# Design review: a two-helix minibinder face against an NlpC/P60 domain

The target is an NlpC/P60 domain-containing protein from Pseudonocardiaceae; domains of this family are often enzymes that cut cell-wall peptides. The binder is a minibinder, a small helical protein.

Target sequence: MGWRRGGRLGAVAMGVGLLLAVAADGSGVAATRASGFGEQVLARAETWYRQNLQYSQERCYQTGIGYADIDWGGPLGGCRWPYYRTDCSGFVSMTWGLKFSYATPRPGDSPDLADVAHRIQLPQLRAGDILVADGKHVRLFERWLDYAEGRYRAYDFGSTPVKHQDYVWGAPGEHAYRPMRPNSHP

Starting binder sequence: MKKFKFDKEFEIRLKNLLGKEPTYEDLKEVVKFYNRKDLTEEEREFIFKVGQEAFEKILKREAEQ

The predicted pose of the binder on its target:
Amino acid sequence: MGWRRGGRLGAVAMGVGLLLAVAADGSGVAATRASGFGEQVLARAETWYRQNLQYSQERCYQTGIGYADIDWGGPLGGCRWPYYRTDCSGFVSMTWGLKFSYATPRPGDSPDLADVAHRIQLPQLRAGDILVADGKHVRLFERWLDYAEGRYRAYDFGSTPVKHQDYVWGAPGEHAYRPMRPNSHP
Amino acid sequence: MKKFKFDKEFEIRLKNLLGKEPTYEDLKEVVKFYNRKDLTEEEREFIFKVGQEAFEKILKREAEQ
Repeated sequence: MGWRRGGRLGAVAMGVGLLLAVAADGSGVAATRASGFGEQVLARAETWYRQNLQYSQERCYQTGIGYADIDWGGPLGGCRWPYYRTDCSGFVSMTWGLKFSYATPRPGDSPDLADVAHRIQLPQLRAGDILVADGKHVRLFERWLDYAEGRYRAYDFGSTPVKHQDYVWGAPGEHAYRPMRPNSHP
Repeated sequence: MKKFKFDKEFEIRLKNLLGKEPTYEDLKEVVKFYNRKDLTEEEREFIFKVGQEAFEKILKREAEQ
């Protein structure tokens, strides 16, 4: 597991190509373990990407079911399962299949995504991990396109509409993210 | 499931969700039950897990089409 290749292998090797790899990422990646949950996360993310959802911290949504009103007097995060808030952290909560719409991590006592995730190192990022700017934003990581150049693909619901596009780590306009992984699939 | 006693109509909907081809309509019907005040937390947790698994089956089927 000490070496990796770029996130996507050649066409024949889509999603891995190596018998042994499981790698994580960057290269030779261990697509088997990560691809099961990671594929589920990305499939869930895709459902919101395909909708014309408007960003709102005051609304609840779920694919195939519809909208519901926010209820701050009810469940944690304001949206009762199977609905999730239509914002960045609600989107991540939906993709992770959580019971609640957790908030963007910030130092403090609020239940947030950091309560159900742990810090990882940048090269370890794989499908289903998140990039956290404390108190500001979370982004759902898909894959490295070119780790050496810092290029990656992600889903992002920081504004209308959900984005599914490429980003460059450290580029102007990028937050100083820290990478995190859901505790349910370490 | 066998340690929980649900009414007959709800058991039918749960059986559909546990089946081979759950639908969004099956899920919507189960969600109506999920919000009932007379469920225990253990029953609610079970319904949540079944619902999440069914949702995954629906998404997987849609992705293969």

Every structure here, and every verdict on binding, is computed rather than measured.

The site combines a target helix carrying Gln40, Arg44 and Thr47, a strand region around Gln62 and Ile65, and loops that include Gly64, Arg80, Trp81, Pro82, Leu98 and Lys99. It offers greasy and aromatic surface in the middle and positive charge at the edges.

The binder meets it with helices 2 and 3. From helix 2, Tyr24 lies against target Gly64, Leu27 and Lys28 against Ile65, Val31 against Trp81 and Pro82, Tyr34 against Trp81, and Asn35 against Arg80. From helix 3, Glu45 forms a salt bridge with Lys99, Phe48 covers Trp81, Leu98 and Lys99, and Gln52 hydrogen-bonds to Trp81. Further along, Phe55 touches Gln62, Glu56 pairs with Arg44 beside Gln40, and Leu59 rests on Arg44 and Thr47.

## 1. K28E

Once K28E is in the sequence, predicted affinity will be much lower. In the starting design, binder Lys28 lies along target Ile65. Glu28 keeps no steady contact with the target, and the modelled binder shifts. The change reverses the charge while leaving a long, flexible side chain, so charge is the likelier problem, although the contacts show no acidic partner for Lys28. The starting design remains the best design so far.

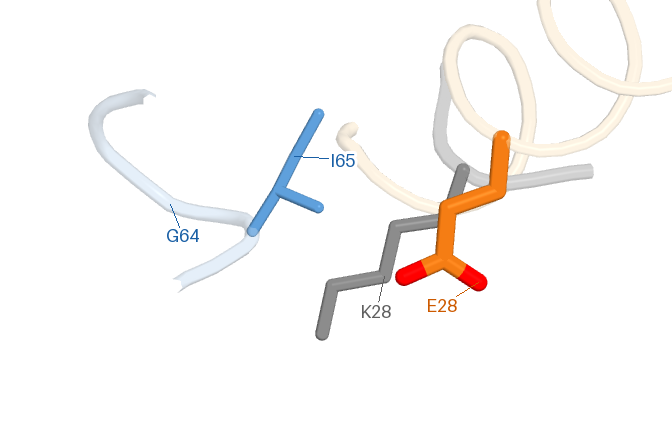
Close-up of K28E near target Gly64 and Ile65, with the old side chain gray, the new one orange and the target's residues blue. Only one of the repeated predictions is pictured each time, with dashes for its possible hydrogen bonds; the description keeps to bonds found in a majority of the models.

## 2. Y24L/V31F/Y34F

The Y24L/V31F/Y34F variant of the binder is predicted to lose much of its affinity. All three positions are on helix 2: Tyr24 meets target Gly64, while Val31 and Tyr34 meet Trp81, with Val31 also reaching Pro82. The model finds no reliable placement for this variant, so its new contacts cannot be read. More greasy surface is evidently not enough by itself, but the three changes cannot be separated. The starting design stays in place.

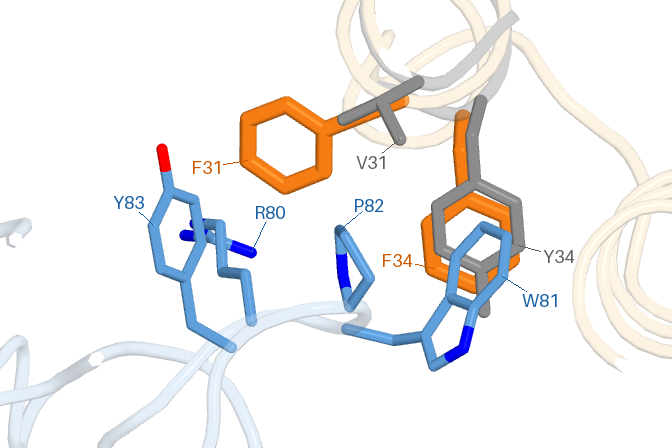
Close-up of V31F and Y34F, with target residues Arg80, Trp81, Pro82 and Tyr83.

## 3. K28Q

Binding-wise, the K28Q variant is predicted to be impaired, plainly but not drastically. Gln28 still rests on target Ile65, as Lys28 does, though the binder's pose moves. Glutamine is polar but uncharged, so keeping the contact while losing the positive charge appears to carry a cost. That fits the larger predicted loss with glutamate at the same position. Lys28 is retained in the best design so far.

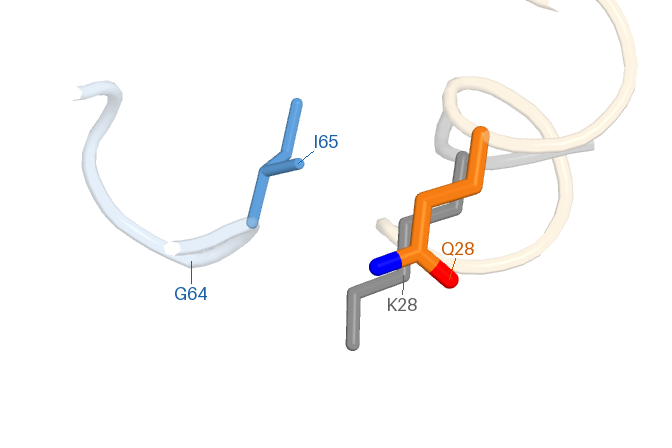
Close-up of K28Q, with target residues Gly64 and Ile65.

## 4. Y24L/E56R/L59M

Following Y24L/E56R/L59M, the target is predicted to be bound much worse than by the best design so far. Before the change, Tyr24 touches target Gly64, Glu56 forms a salt bridge with Arg44, and Leu59 covers Arg44 and Thr47. No trustworthy pose emerges afterwards. Arg56 would bring positive charge towards the target's own arginine, a plausible source of repulsion, but the other two changes may contribute. None is carried forward.

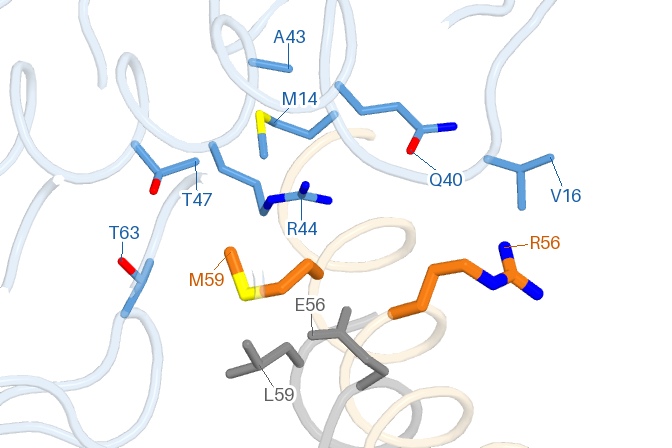
Close-up of L59M and E56R, with target residues Met14, Val16, Gln40, Ala43, Arg44, Thr47 and Thr63.

## 5. V31R/N35Q/F55Y

After V31R/N35Q/F55Y, the predicted affinity for the target is much lower. Val31 had been a small greasy contact for target Trp81 and Pro82, Asn35 a neighbour of Arg80, and Phe55 a contact for Gln62. The variant has no dependable modelled pose. Arg31 would place a positive charge in a greasy patch close to Arg80, which may be unfavourable, but the design does not isolate it. The starting design is kept.

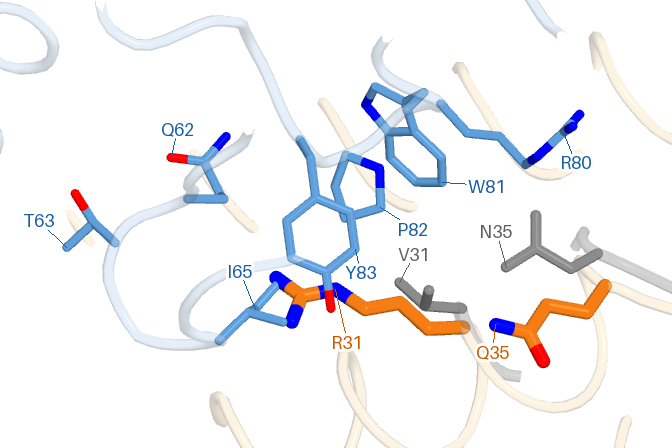
Close-up of V31R and N35Q, with the variant laid onto the earlier design's pose and target residues Gln62, Thr63, Ile65, Arg80, Trp81, Pro82 and Tyr83.

## 6. V31D/I47S/L59S

Once V31D/I47S/L59S is in the sequence, predicted affinity will be much lower. Asp31 gains a salt bridge with target Arg80 and still touches Pro82, but it no longer covers Trp81. Ser47 keeps the marginal Trp81 contact of Ile47. Ser59 now meets Ala43 and Arg44, giving up Thr47. The pose shifts, bringing binder Val30 onto Trp81 and Phe55 onto Arg44 and Met94. The new salt bridge apparently does not repay the combined loss of greasy side chains. The starting design remains the reference.

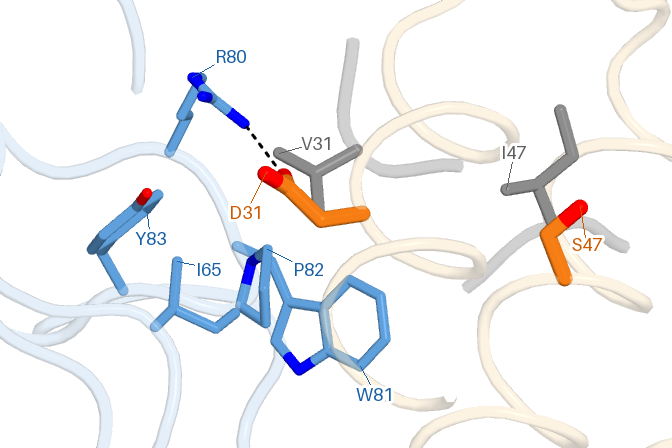
Close-up of V31D and I47S, with target residues Ile65, Arg80, Trp81, Pro82 and Tyr83.

## 7. Q52Y

The Q52Y variant of the binder is predicted to lose much of its affinity. Gln52, on helix 3, both touches target Trp81 and hydrogen-bonds to it. With Tyr52 the model offers no reliable arrangement, so the fate of that bond is unknown. Tyrosine is polar at its tip but much bulkier than glutamine, and size is a reasonable suspect. As the only change here, it marks position 52 as sensitive. Gln52 stays.

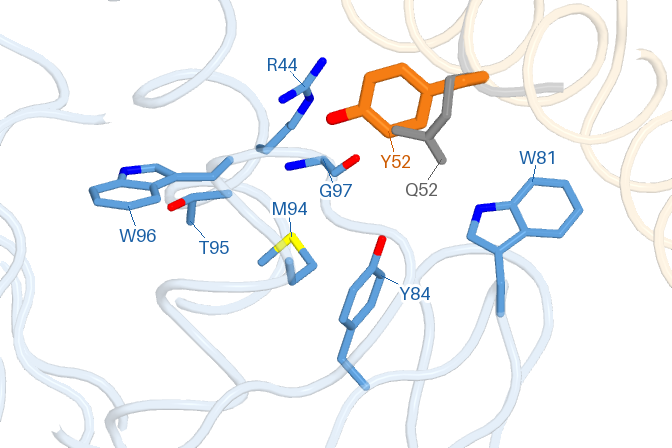
Close-up of Q52Y, with the variant laid onto the earlier design's pose and target residues Arg44, Trp81, Tyr84, Met94, Thr95, Trp96 and Gly97.

## 8. L59K

Binding-wise, the L59K variant is predicted to be severely impaired. Leu59 is a greasy contact for target Arg44 and Thr47 near the end of helix 3. Lys59 leaves the complex without a settled pose. Putting a positive charge where the neighbour is an arginine probably invites repulsion, and it also replaces a greasy side chain. This single change makes lysine a poor candidate here in the model. Leu59 is retained.

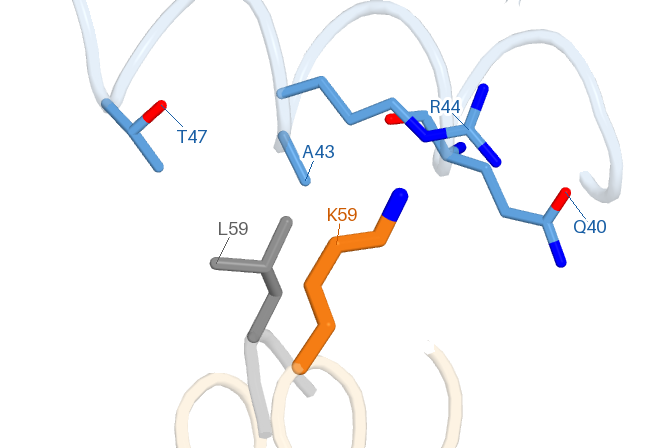
Close-up of L59K, with the variant laid onto the earlier design's pose and target residues Gln40, Ala43, Arg44 and Thr47.

## 9. Y34T/I47A/F55Y

Following Y34T/I47A/F55Y, the target is predicted to be bound much worse than by the best design so far. Tyr55 keeps the contact with target Gln62 and adds a hydrogen bond to it. On helix 2, however, Thr34 has only a glancing contact with Trp81, where Tyr34 had a firm one. Ala47 is as marginal against Trp81 as Ile47 was, and the pose shifts. Lost side-chain bulk may outweigh the added bond, though the changes are not separated. All three are set aside.

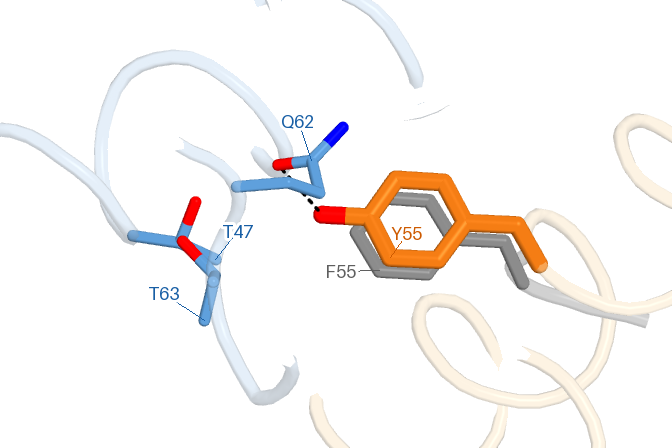
Close-up of F55Y, with target residues Thr47, Gln62 and Thr63.

## 10. Y34F/E45I/L59F

After Y34F/E45I/L59F, the predicted affinity for the target is much lower. Tyr34 had covered target Trp81, Glu45 had paired with Lys99, and Leu59 had rested on Arg44 and Thr47. The variant yields no credible pose. Ile45 cannot form a salt bridge, so the lost charge pairing is one possible cause; the contacts cannot show how much the two phenylalanines matter. The starting design is still the one to beat.

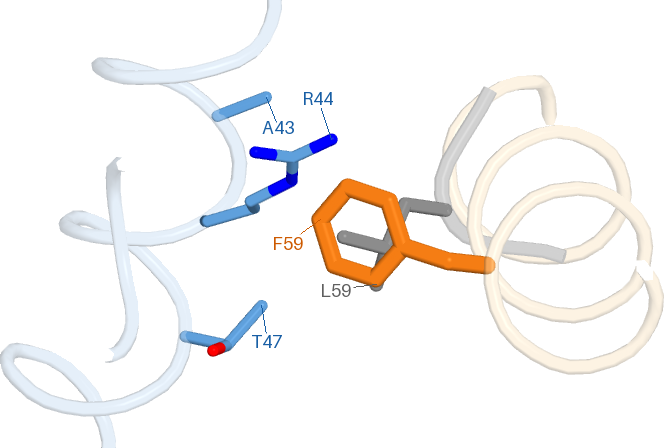
Close-up of L59F, with target residues Ala43, Arg44 and Thr47.

## 11. V31S/F48I/L59T

Once V31S/F48I/L59T is in the sequence, predicted affinity will be much lower. The starting side chains form greasy contacts: Val31 with target Trp81 and Pro82, Phe48 with Trp81, Leu98 and Lys99, and Leu59 with Arg44 and Thr47. The replacements are smaller or more polar, and the model cannot place the binder with confidence. Loss of greasy and aromatic surface is a likely theme, but no single position can be blamed. The starting design stands.

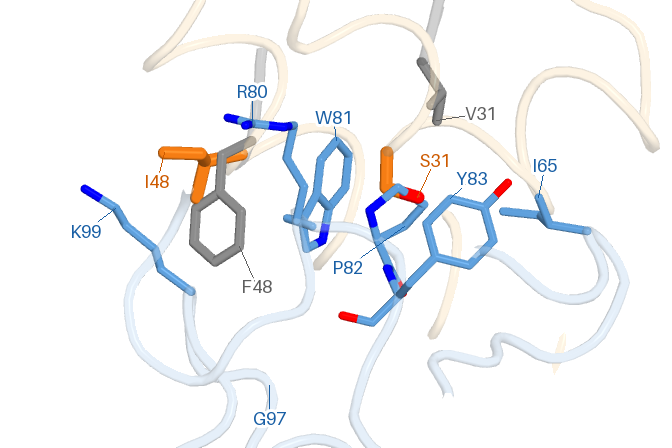
Close-up of F48I and V31S, with the variant laid onto the earlier design's pose and target residues Ile65, Arg80, Trp81, Pro82, Tyr83, Gly97 and Lys99.

## 12. Y24P/K28E/I47Y

The Y24P/K28E/I47Y variant of the binder is predicted to lose much of its affinity. Tyr24 and Lys28 sit on helix 2 against target Gly64 and Ile65, while Ile47 only grazes Trp81. No reliable pose is found for the variant. Proline generally disrupts a helix, which could disturb this face, and K28E is already costly alone. The share due to each change remains unknown. None is carried forward.

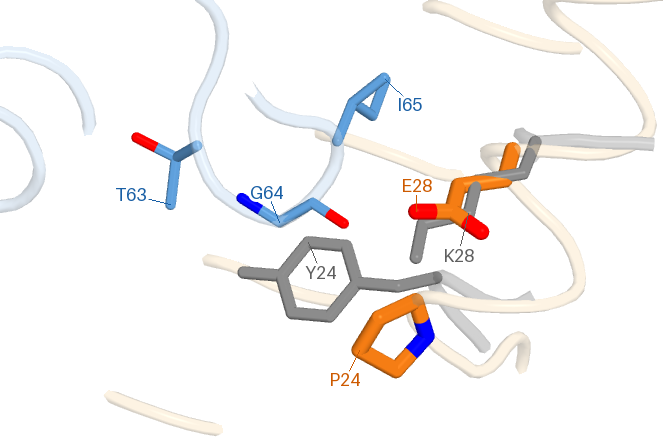
Close-up of Y24P and K28E, with the variant laid onto the earlier design's pose and target residues Thr63, Gly64 and Ile65.

## 13. F48I/F55L/L59Y

Binding-wise, the F48I/F55L/L59Y variant is predicted to be impaired, by a plain margin. Ile48 keeps target Trp81 but loses Leu98 and Lys99. Leu55 still touches Gln62. Tyr59 holds on to Arg44 and Thr47 and adds a hydrogen bond to Gln62, while the whole pose shifts. The smaller, non-aromatic side chain at 48 may cost more than Tyr59 gains, but the trio leaves that unproven. The starting design carries on.

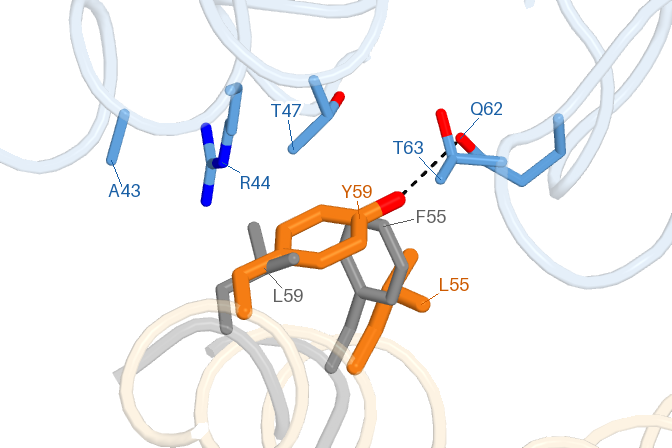
Close-up of L59Y and F55L, with target residues Ala43, Arg44, Thr47, Gln62 and Thr63.

## 14. V31I/Y34E/L59W

Following V31I/Y34E/L59W, the target is predicted to be bound better than by the best design so far. Ile31 keeps target Trp81 and Pro82 and adds Ile65. Trp59 keeps Arg44 and Thr47 and extends to Gln62 and Thr63. Glu34 still touches Trp81. In the shifted pose, Phe55 gains Ile65 and Pro82, while Leu27 gives up Ile65. Larger greasy surface at 31 and 59 plausibly helps; the part played by Glu34 is unclear. This becomes the best design so far, and all three changes carry forward.

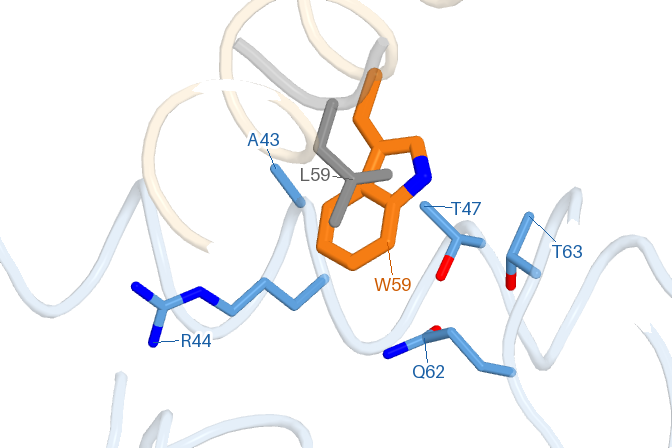
Close-up of L59W, with target residues Ala43, Arg44, Thr47, Gln62 and Thr63.

## 15. I31M/I47L/Q52H

After I31M/I47L/Q52H, the predicted affinity for the target is much lower. The comparison is now with the design carrying Ile31, Glu34 and Trp59. There, Ile31 covers target Ile65, Trp81 and Pro82, Ile47 barely meets Trp81, and Gln52 hydrogen-bonds to Trp81. The variant has no pose worth interpreting. Since Met31 and Leu47 remain greasy, the altered polar group at 52 is a suspect, but only that. Ile31, Ile47 and Gln52 all stay.

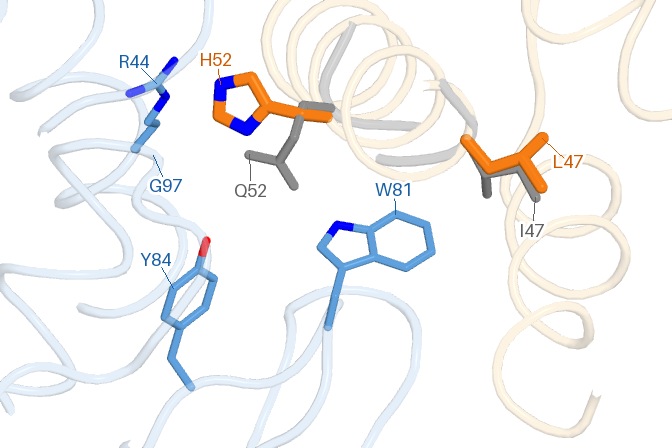
Close-up of Q52H and I47L, with the variant laid onto the earlier design's pose and target residues Arg44, Trp81, Tyr84 and Gly97.

## 16. E56D

Once E56D is in the sequence, predicted affinity will be higher, by a plain margin. Asp56 preserves the salt bridge with target Arg44 and both the hydrogen bond to Gln40 and the contact with it. Only the looser packing against Arg44 disappears. Aspartate has the same charge on a shorter side chain, which may suit this spot better, though the contacts do not directly explain the gain. Asp56 joins Ile31, Glu34 and Trp59 in the best design so far.

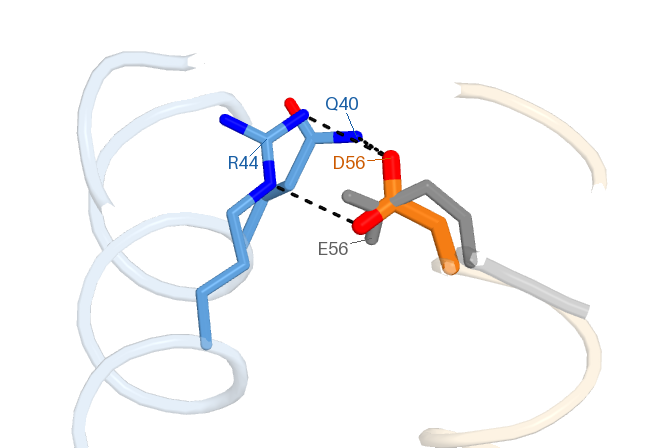
Close-up of E56D, with target residues Gln40 and Arg44.

## 17. Y24L/Q52V/D56E

The Y24L/Q52V/D56E variant of the binder is predicted to lose much of its affinity. Tyr24 had touched target Gly64, Gln52 had hydrogen-bonded to Trp81, and Asp56 had paired with Arg44 and Gln40. The variant gives no dependable pose. D56E merely restores an earlier residue, so the size of the loss points towards Y24L, Q52V or both. Val52 cannot supply a side-chain hydrogen bond, a plausible part of the cost. The previous design is retained.

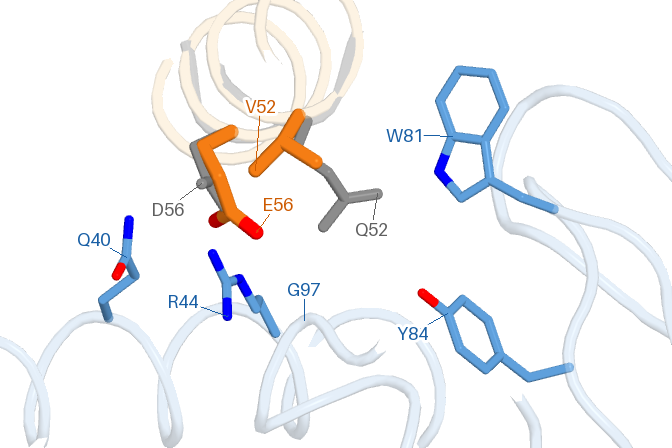
Close-up of D56E and Q52V, with the variant laid onto the earlier design's pose and target residues Gln40, Arg44, Trp81, Tyr84 and Gly97.

## The design that comes out ahead

The overall best is the starting design with V31I/Y34E/E56D/L59W, and its predicted affinity is far higher than the start's.

Final binder sequence: MKKFKFDKEFEIRLKNLLGKEPTYEDLKEVIKFENRKDLTEEEREFIFKVGQEAFDKIWKREAEQ

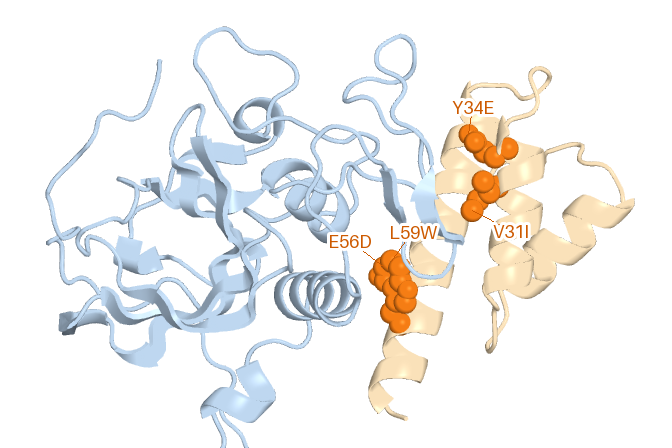
The whole final complex, with the target pale blue, the binder pale orange and the side chains that differ from the start shown as orange spheres.

## What this target wants from a binder

The predictions favor a greasy centre framed by well-placed charge. Position 31 should be greasy and branched: isoleucine, in the improved combination, spans target Ile65, Trp81 and Pro82. Combinations with charged, small polar, phenylalanine or methionine side chains there all fare worse, though none isolates the position. Phe48 and Phe55 supply aromatic surface around Trp81 and Gln62, and are best kept until tested singly.

Position 59 favors a broad side chain. Tryptophan reaches Arg44, Thr47, Gln62 and Thr63 in the improved combination, while lysine alone is strongly disfavored. Aromaticity is no guarantee, since combinations with phenylalanine or tyrosine there lose.

At 56, keep a negative charge for Arg44; aspartate is predicted to beat glutamate. Glu45 offers a similar pairing with Lys99, although its value is not isolated. At 28, keep lysine: glutamine costs some predicted affinity and glutamate much more. At 52, keep glutamine for its hydrogen bond to Trp81; tyrosine alone is predicted to be very costly.

Tyr24 is worth keeping, as every combination that replaces it loses, but its own share is unknown. Position 34 accepts glutamate within the improved combination, without showing that glutamate itself helps. Above all, avoid positive charge facing Arg44, and do not expect a new polar bond to make up for lost greasy contact.